A binder for this site on a corrinoid adenosyltransferase from Bacillota faces a mixed chemical surface. Helices carry charges of both signs, while the neighbouring loops expose hydrophobic side chains, lysines and polar backbone. The problem is to cover the greasy parts without stripping water from polar groups and leaving them unpaired.

The target sequence is: MKIYTKTGDKGQTSLYDNSRIEKDSLRVESYGTIDELNSNLGFARNFVEDDGIVKILYDLQRDLFNVAGELATRDRKKFPERIHEGHVTNLEKIIDDYLEKIDKVGKFIIPGSNKASASLHVARTVCRRAERKILALRREEEVSEILIKYVNRLSDVLYTLARYLETELKYVEFQKPSK

The starting design is a 70-residue minibinder that meets the target with two helices: MKEKLTFEEFVEEYKEEIAEELAMAIDQAETYLSLASRYGNKKYANEITENLKEFARLTAEAMYEDYLEQ

Predicted starting complex, target first:
Amino acid sequence: MKIYTKTGDKGQTSLYDNSRIEKDSLRVESYGTIDELNSNLGFARNFVEDDGIVKILYDLQRDLFNVAGELATRDRKKFPERIHEGHVTNLEKIIDDYLEKIDKVGKFIIPGSNKASASLHVARTVCRRAERKILALRREEEVSEILIKYVNRLSDVLYTLARYLETELKYVEFQKPSK
Amino acid sequence: MKEKLTFEEFVEEYKEEIAEELAMAIDQAETYLSLASRYGNKKYANEITENLKEFARLTAEAMYEDYLEQ
Repeated sequence: MKIYTKTGDKGQTSLYDNSRIEKDSLRVESYGTIDELNSNLGFARNFVEDDGIVKILYDLQRDLFNVAGELATRDRKKFPERIHEGHVTNLEKIIDDYLEKIDKVGKFIIPGSNKASASLHVARTVCRRAERKILALRREEEVSEILIKYVNRLSDVLYTLARYLETELKYVEFQKPSK
Repeated sequence: MKEKLTFEEFVEEYKEEIAEELAMAIDQAETYLSLASRYGNKKYANEITENLKEFARLTAEAMYEDYLEQ
């Protein structure tokens, strides 16, 4: 056993209050995954040449800052920049605008034909993981249903933008094993 | 020689393994169906469902062929 600890009170608190640490873990996982998503949008934005989509991604990053803040605030009514229905409607407008510009395919695709589309597909999968973390938190604490709807709709935005930016769409072809 | 499962018995016995092979297809199908609801387009939704069913059938058949060779 160490004669002294460099972690101070936080380290000793961790040793004696594992229940509090476990309860806070779901909240940290939720807004931590939103932060990861935000970082992935920034990464993707640097590969995108379309100025309209660059602006969309930047504005989404600003909204995600507020999503993370709302998730981090235990009494969410005290967080003034809460996500509201207008944020969801804006995502739906983006989806509708860009879906008109792509082929509607029912076949399975191999994600990402270039760096922009590939990075947006990575962000999409992080967004789906964030949704699962947020749903896990909701089982234990109150979470805005509008915020959950926003995150759900955001993964569709990212899919749609990734599809719009594909250079060439490649499909998964089923191949029987050869002997 | 030990008796082998029928195809129907194989699918029931190995349904979790078959589902694991389909995880990416199911993930894409969920996204497609979400987008199809935005359009209100039954033809698109039916195409997605039909493609998932066909892919699942071919996957199960390929896994069954491997099973029979063991």

All structures and binding outcomes here come from computation, not experiment. Each mutant is compared with the incumbent, the best design up to that point. Substitutions are always in the binder, and every residue numbered above 70 belongs to the target.

Q: What does Y44W/A62S, a pair of substitutions in helix 2, do to the starting design?

A: Computed binding stays about the same. Y44 lies against target K104 and V105, whereas the larger W44 lies against L99 and K104, and both hydrogen bond to the V105 backbone. A62 rests on target P177, which serine only grazes. The two effects could be small or could cancel. The starting design remains the incumbent.

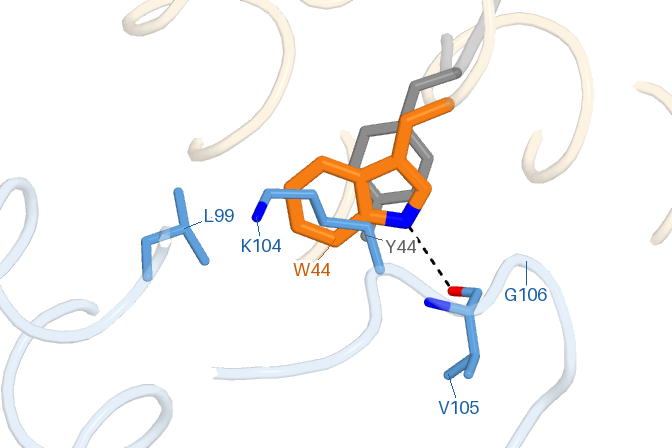
Y44W is shown beside target L99, K104, V105 and G106, with the old side chain gray, the new one orange and target residues blue. Each close-up shows one of several predicted models, with close polar atoms joined by dashes; a bond that most other predictions lack is treated as absent in the text.

Q: How does M24L/Q28L, which puts two leucines in helix 1, fare?

A: It is predicted to weaken binding. M24 has no consistent target partner, but Q28 touches target F108 and I109 and hydrogen bonds to the I109 backbone, which a leucine side chain cannot do. That loss is a possible cause, although the mutant cannot be placed reliably on the target and neither substitution is tested alone. Both are dropped.

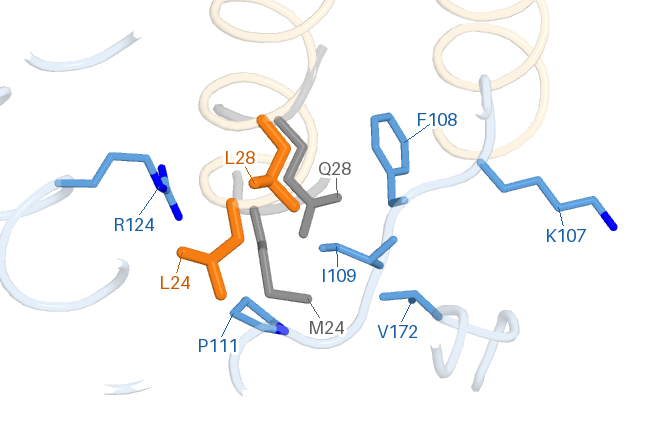
M24L/Q28L is shown with target residues including F108, I109, P111 and R124.

Q: What happens when Y32T replaces a ring in helix 1 with a small, branched side chain?

A: Predicted binding is essentially unchanged. Threonine keeps the contact with target Y159 but gives up those with G106 and K107, including a hydrogen bond to the K107 backbone. Binder Y44 also loses its bond to the target V105 backbone. These loop interactions seem to add little here. The incumbent keeps Y32.

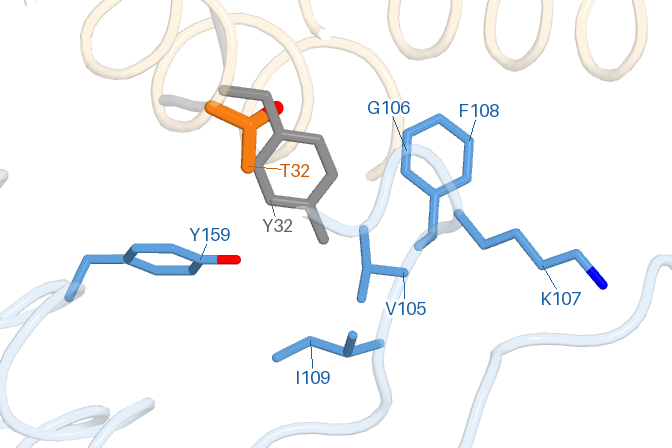
Y32T is shown with target V105 through I109 and Y159.

Q: And Y44G, which removes a helix 2 side chain altogether?

A: This is predicted to destabilize the complex, so Y44 stays. Glycine has nothing to replace the ring that covers target K104 and V105, and its flexibility tends to loosen helices. Either effect could contribute, but the modelled placement is too uncertain to show the mutant's contacts.

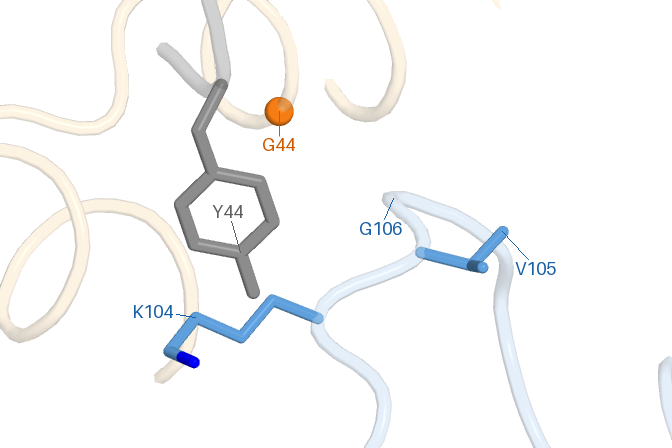
Y44G is shown with target K104, V105 and G106.

Q: What comes of A25Q/Y44W, with one substitution in each helix?

A: The pair is predicted to boost binding greatly. Q25 sits against target F108, as alanine does. W44 covers target L99 and K104, without the tyrosine's packing or hydrogen bond at V105. Elsewhere, binder E21 reaches target P177, binder I48 meets G106, and binder E47 hydrogen bonds to the G106 backbone.

These scattered gains suggest a better overall fit. Neither substitution can take sole credit, since A25Q is not tested alone and Y44W gives no net gain alongside A62S. Both pass into the new incumbent.

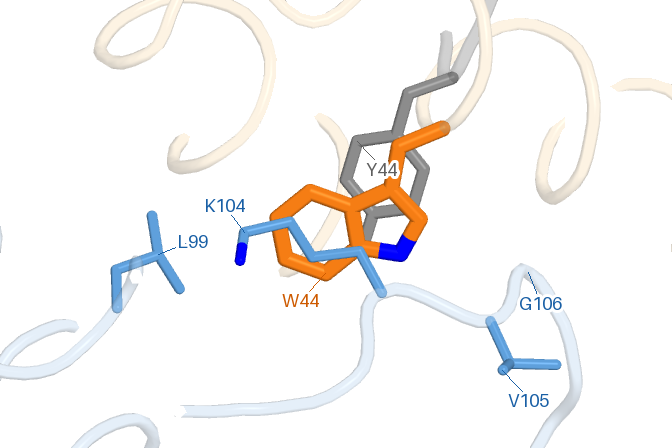
Y44W is shown with target L99, K104, V105 and G106.

Q: What is the effect of D27E/I48N, which lengthens an acid in helix 1 and makes a helix 2 position polar?

A: Computed binding goes down. D27 forms salt bridges with target R124 and R128, while E27 keeps only the bridge to R128. I48 nestles against target G106 and F108, which asparagine hardly reaches, and binder E47 loses its bond to G106. Poorer charge pairing, lost hydrophobic cover or both may be responsible. The incumbent stands.

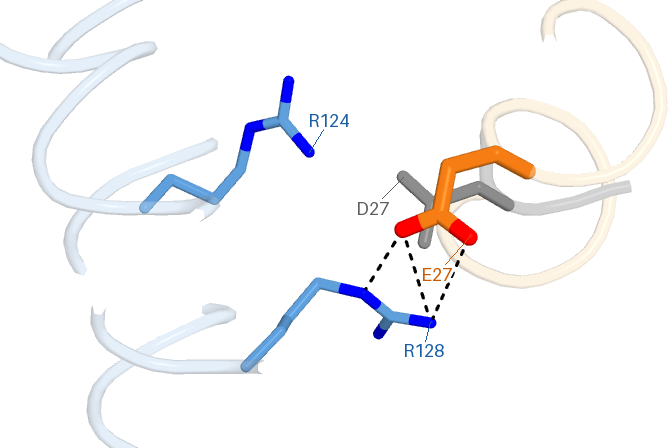
D27E is shown with target R124 and R128.

Q: How does Q28I in helix 1 compare with the incumbent?

A: It is predicted to diminish binding and is set aside. Isoleucine still touches target F108 but cannot make the glutamine's hydrogen bond to the I109 backbone. Among other losses, the neighbouring binder D27 no longer pairs with target R124. The amide may therefore help hold this stretch of helix in position.

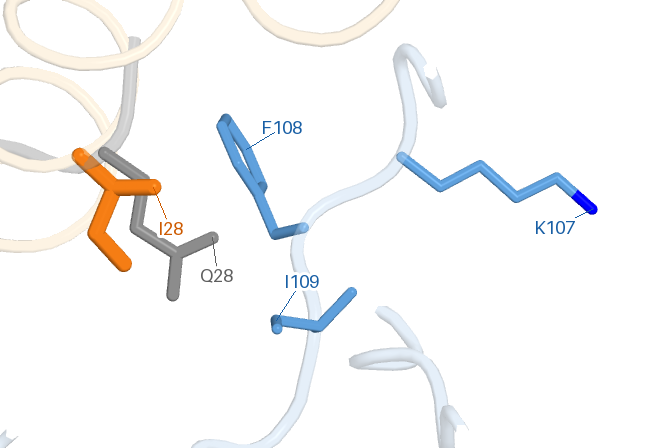
Q28I is shown with target K107, F108 and I109.

Q: What follows from Y39E, which trades a helix 1 aromatic for an acid?

A: The substitution is predicted to strengthen binding. Y39 lies against target L99, E100 and K104. Glutamate still touches L99 and now forms a salt bridge with K104. Its short hydrocarbon stem and charged tip plausibly suit a spot where leucine and lysine sit together, outweighing loop contacts lost by binder Y32 and E47. Y39E joins the incumbent.

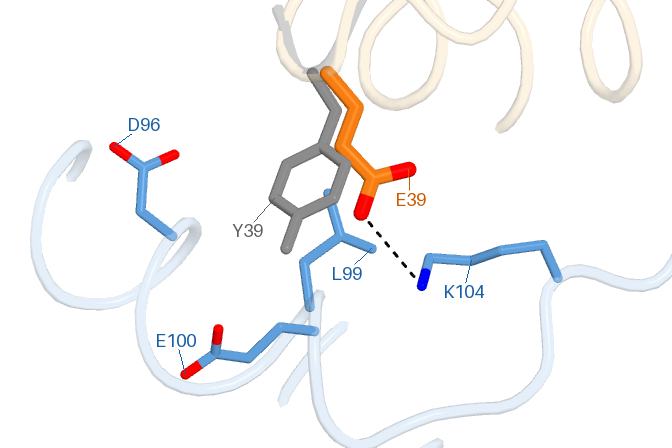
Y39E is shown with target D96, L99, E100 and K104.

Q: What does Q25L do by making this helix 1 position hydrophobic?

A: Computed binding holds about level. Leucine keeps the glutamine's contact with target F108 and adds V172, while binder D66 stops packing against target K179. Position 25 apparently has no special need for an amide, and an added contact need not bring a gain. Q25 is retained.

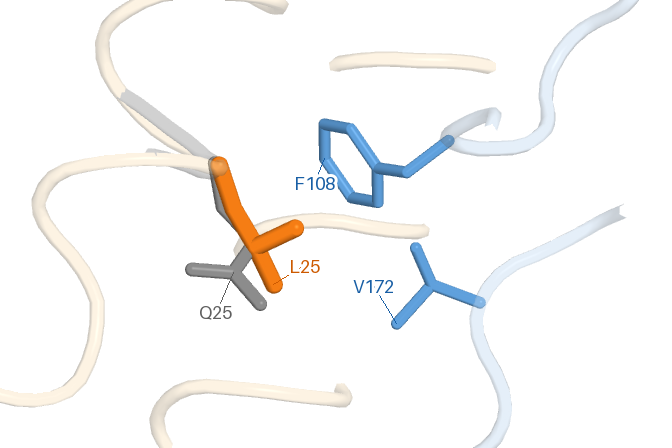
Q25L is shown with target F108 and V172.

Q: How does an aromatic-to-acid substitution in helix 2, F55E, turn out?

A: It is predicted to destabilize the complex. F55 spans two target loops, touching F108 in one and V172, E173 and F174 in the other. Glutamate keeps only F108. It probably covers this largely hydrophobic patch poorly and, unlike binder E39, it finds no salt bridge to offset its charge. The incumbent keeps F55.

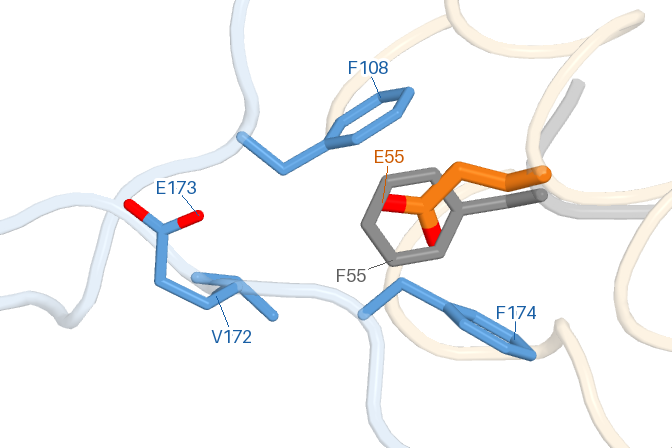
F55E is shown with target F108, V172, E173 and F174.

Q: What about a small, uncharged residue there, as in F55S?

A: Computed binding again goes down, and F55 stays. Serine only brushes target F108 and leaves V172 through F174 untouched. Since both a charged and a neutral replacement fall short, loss of the broad hydrophobic ring is the simplest shared explanation.

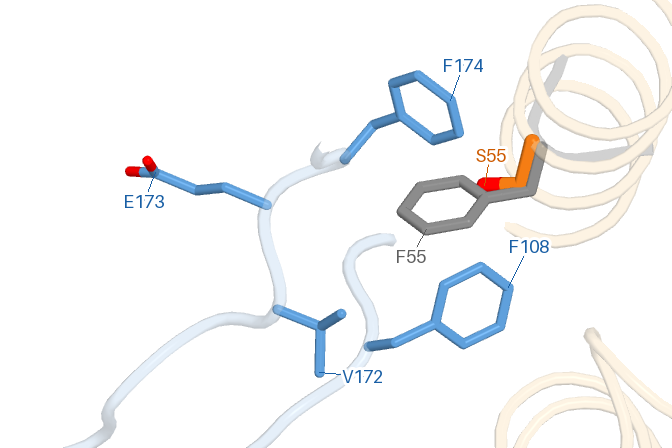
F55S is shown with target F108 and V172 through F174.

Q: What happens with Q28M, which places a flexible side chain of similar length in helix 1?

A: The mutant is predicted to weaken binding. Methionine stays against target F108 but lacks the hydrogen bond to the I109 backbone. Binder Y32 picks up a bond to that backbone and a contact with F108, while binder I48 loses F108. This rearrangement apparently does not compensate, which again suggests a role for the amide itself. Q28 remains.

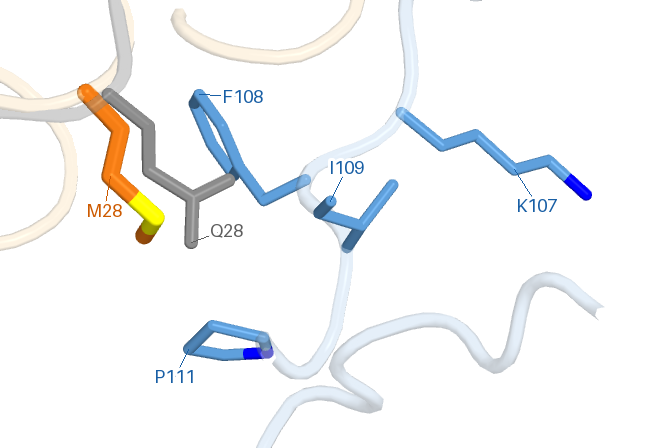
Q28M is shown with target K107, F108, I109 and P111.

Q: How does the complex respond to N51E in helix 2?

A: N51E is predicted to stabilize the complex and enters the incumbent. Asparagine hydrogen bonds to the target G106 backbone and touches F108. Glutamate gives up that bond and lies along both K107 and F108, while binder Y32 gains V105 and binder I48 gains K107. Broader packing on the loop may explain the result. Attraction to the lysine could also help, though no salt bridge is modelled.

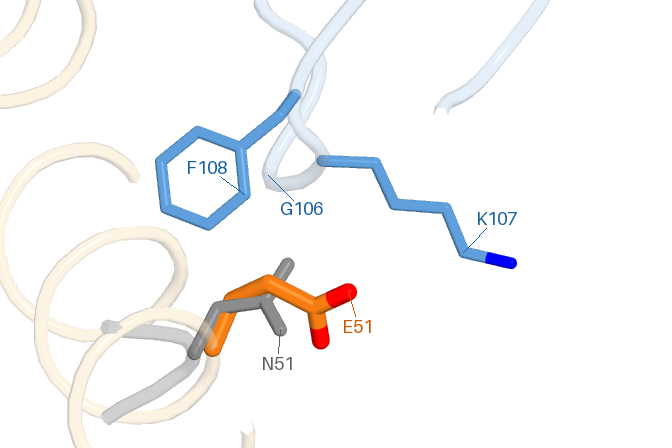
N51E is shown with target G106, K107 and F108.

Q: What if D66A/E69Q removes two charges from the end of helix 2?

A: Little change in binding is predicted. D66 and E69 both form salt bridges with target K179, and neither replacement keeps a lasting contact. K179 is the last residue of the target sequence, where mobility and exposure to water may make ion pairs worth little. The incumbent is unchanged.

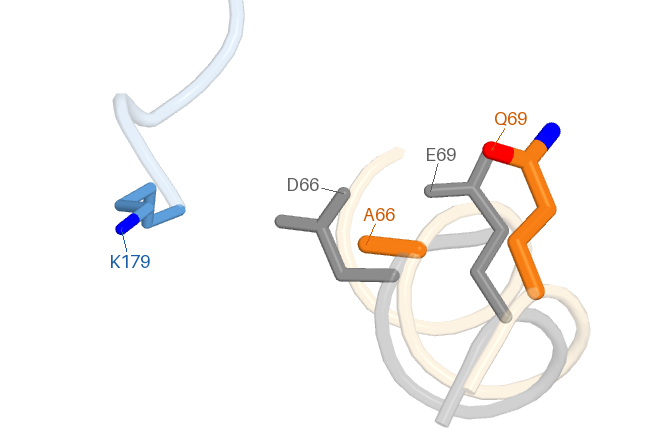
D66A/E69Q is shown with target K179.

Q: What does Y32F, the removal of a hydroxyl in helix 1, do?

A: Computed binding is much as before. Phenylalanine retains target Y159 but loses the V105 contact and the hydrogen bond to the K107 backbone. As with threonine, which also keeps Y159, that bond looks dispensable. Y32 is carried on.

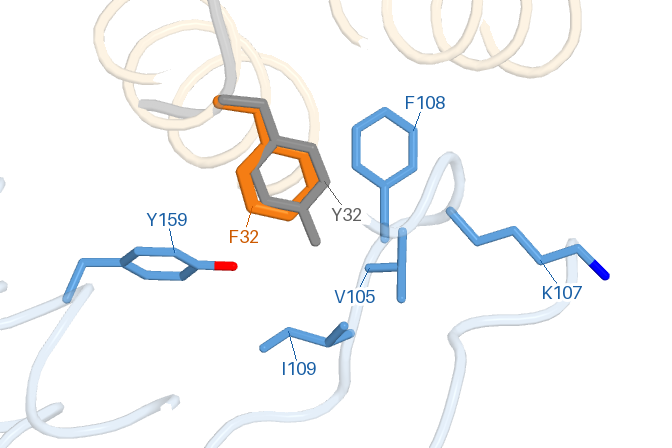
Y32F is shown with target residues including V105, K107 and Y159.

Q: How does D66E, a longer acid near the end of helix 2, compare?

A: It leaves predicted binding about where it is. The aspartate's salt bridge to target K179 gives way to a glancing contact, further evidence that this pairing contributes little. D66 stays.

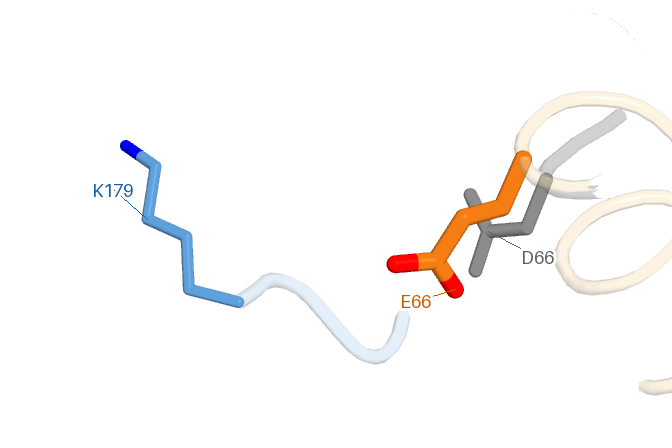
D66E is shown with target K179.

Q: What results from D27E/E30P, two substitutions about a turn apart in helix 1?

A: Computed binding goes down sharply. E27 keeps both salt bridges to target R124 and R128 this time, though it loses the aspartate's packing against R128. P30 cannot replace the E30 bridge to R128. Farther off, binder Q25 and L52 lose target F108, and binder Y32 loses V105.

Proline lacks the backbone NH that a helix needs, so distortion could explain these spreading losses. D27E also appears in an earlier unfavorable pair, however, and its share cannot be separated. Neither is kept.

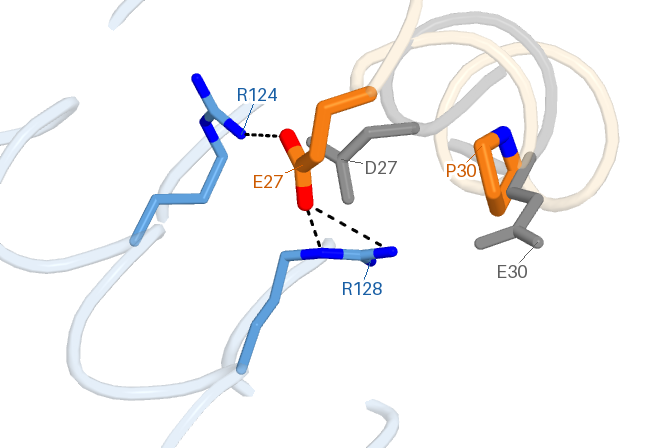
D27E/E30P is shown with target R124 and R128.

The best design of the series carries A25Q/Y39E/Y44W/N51E and is predicted to bind far more strongly than the start. Its sequence is: MKEKLTFEEFVEEYKEEIAEELAMQIDQAETYLSLASREGNKKWANEITEELKEFARLTAEAMYEDYLEQ

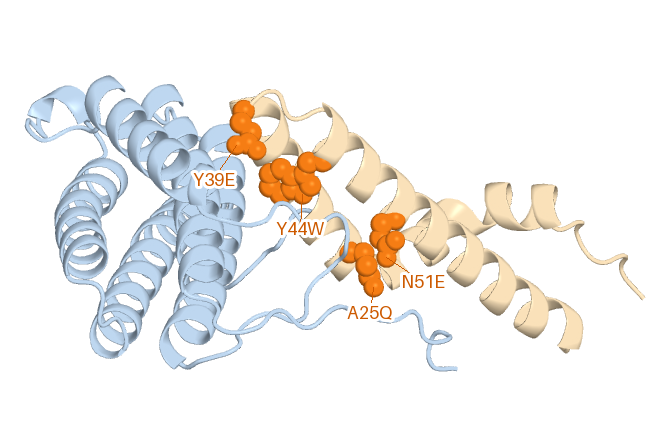
The whole final complex is shown with the target pale blue, the binder pale orange and the side chains that differ from the start as orange spheres.

This complex is modelled with confidence, and the predictions favor a binder that covers the target's loops with nonpolar surface and places polar groups beside specific partners. On helix 2, that means a broad hydrophobic side chain at 55 to span target F108, V172 and F174, with I48 and L52 also around F108. The favored design has a large aromatic at 44 over target L99 and K104, and glutamate at 51 along K107.

On helix 1, the predictions favor glutamine at 28 for the target I109 backbone and glutamate at 39 for K104. They also support keeping D27 and E30 by the target arginines, though those positions are changed only in double mutants. Binder T31, S34, L35 and R38 contact the target helices but are untested.

There is latitude at 25 for glutamine or leucine, at 32 for tyrosine, phenylalanine or threonine, and at 66 and 69, where charge appears optional. The predictions argue against hydrophobic replacements at 28, small polar or acidic residues at 55 and glycine at 44, and, less certainly, against asparagine at 48 and proline at 30.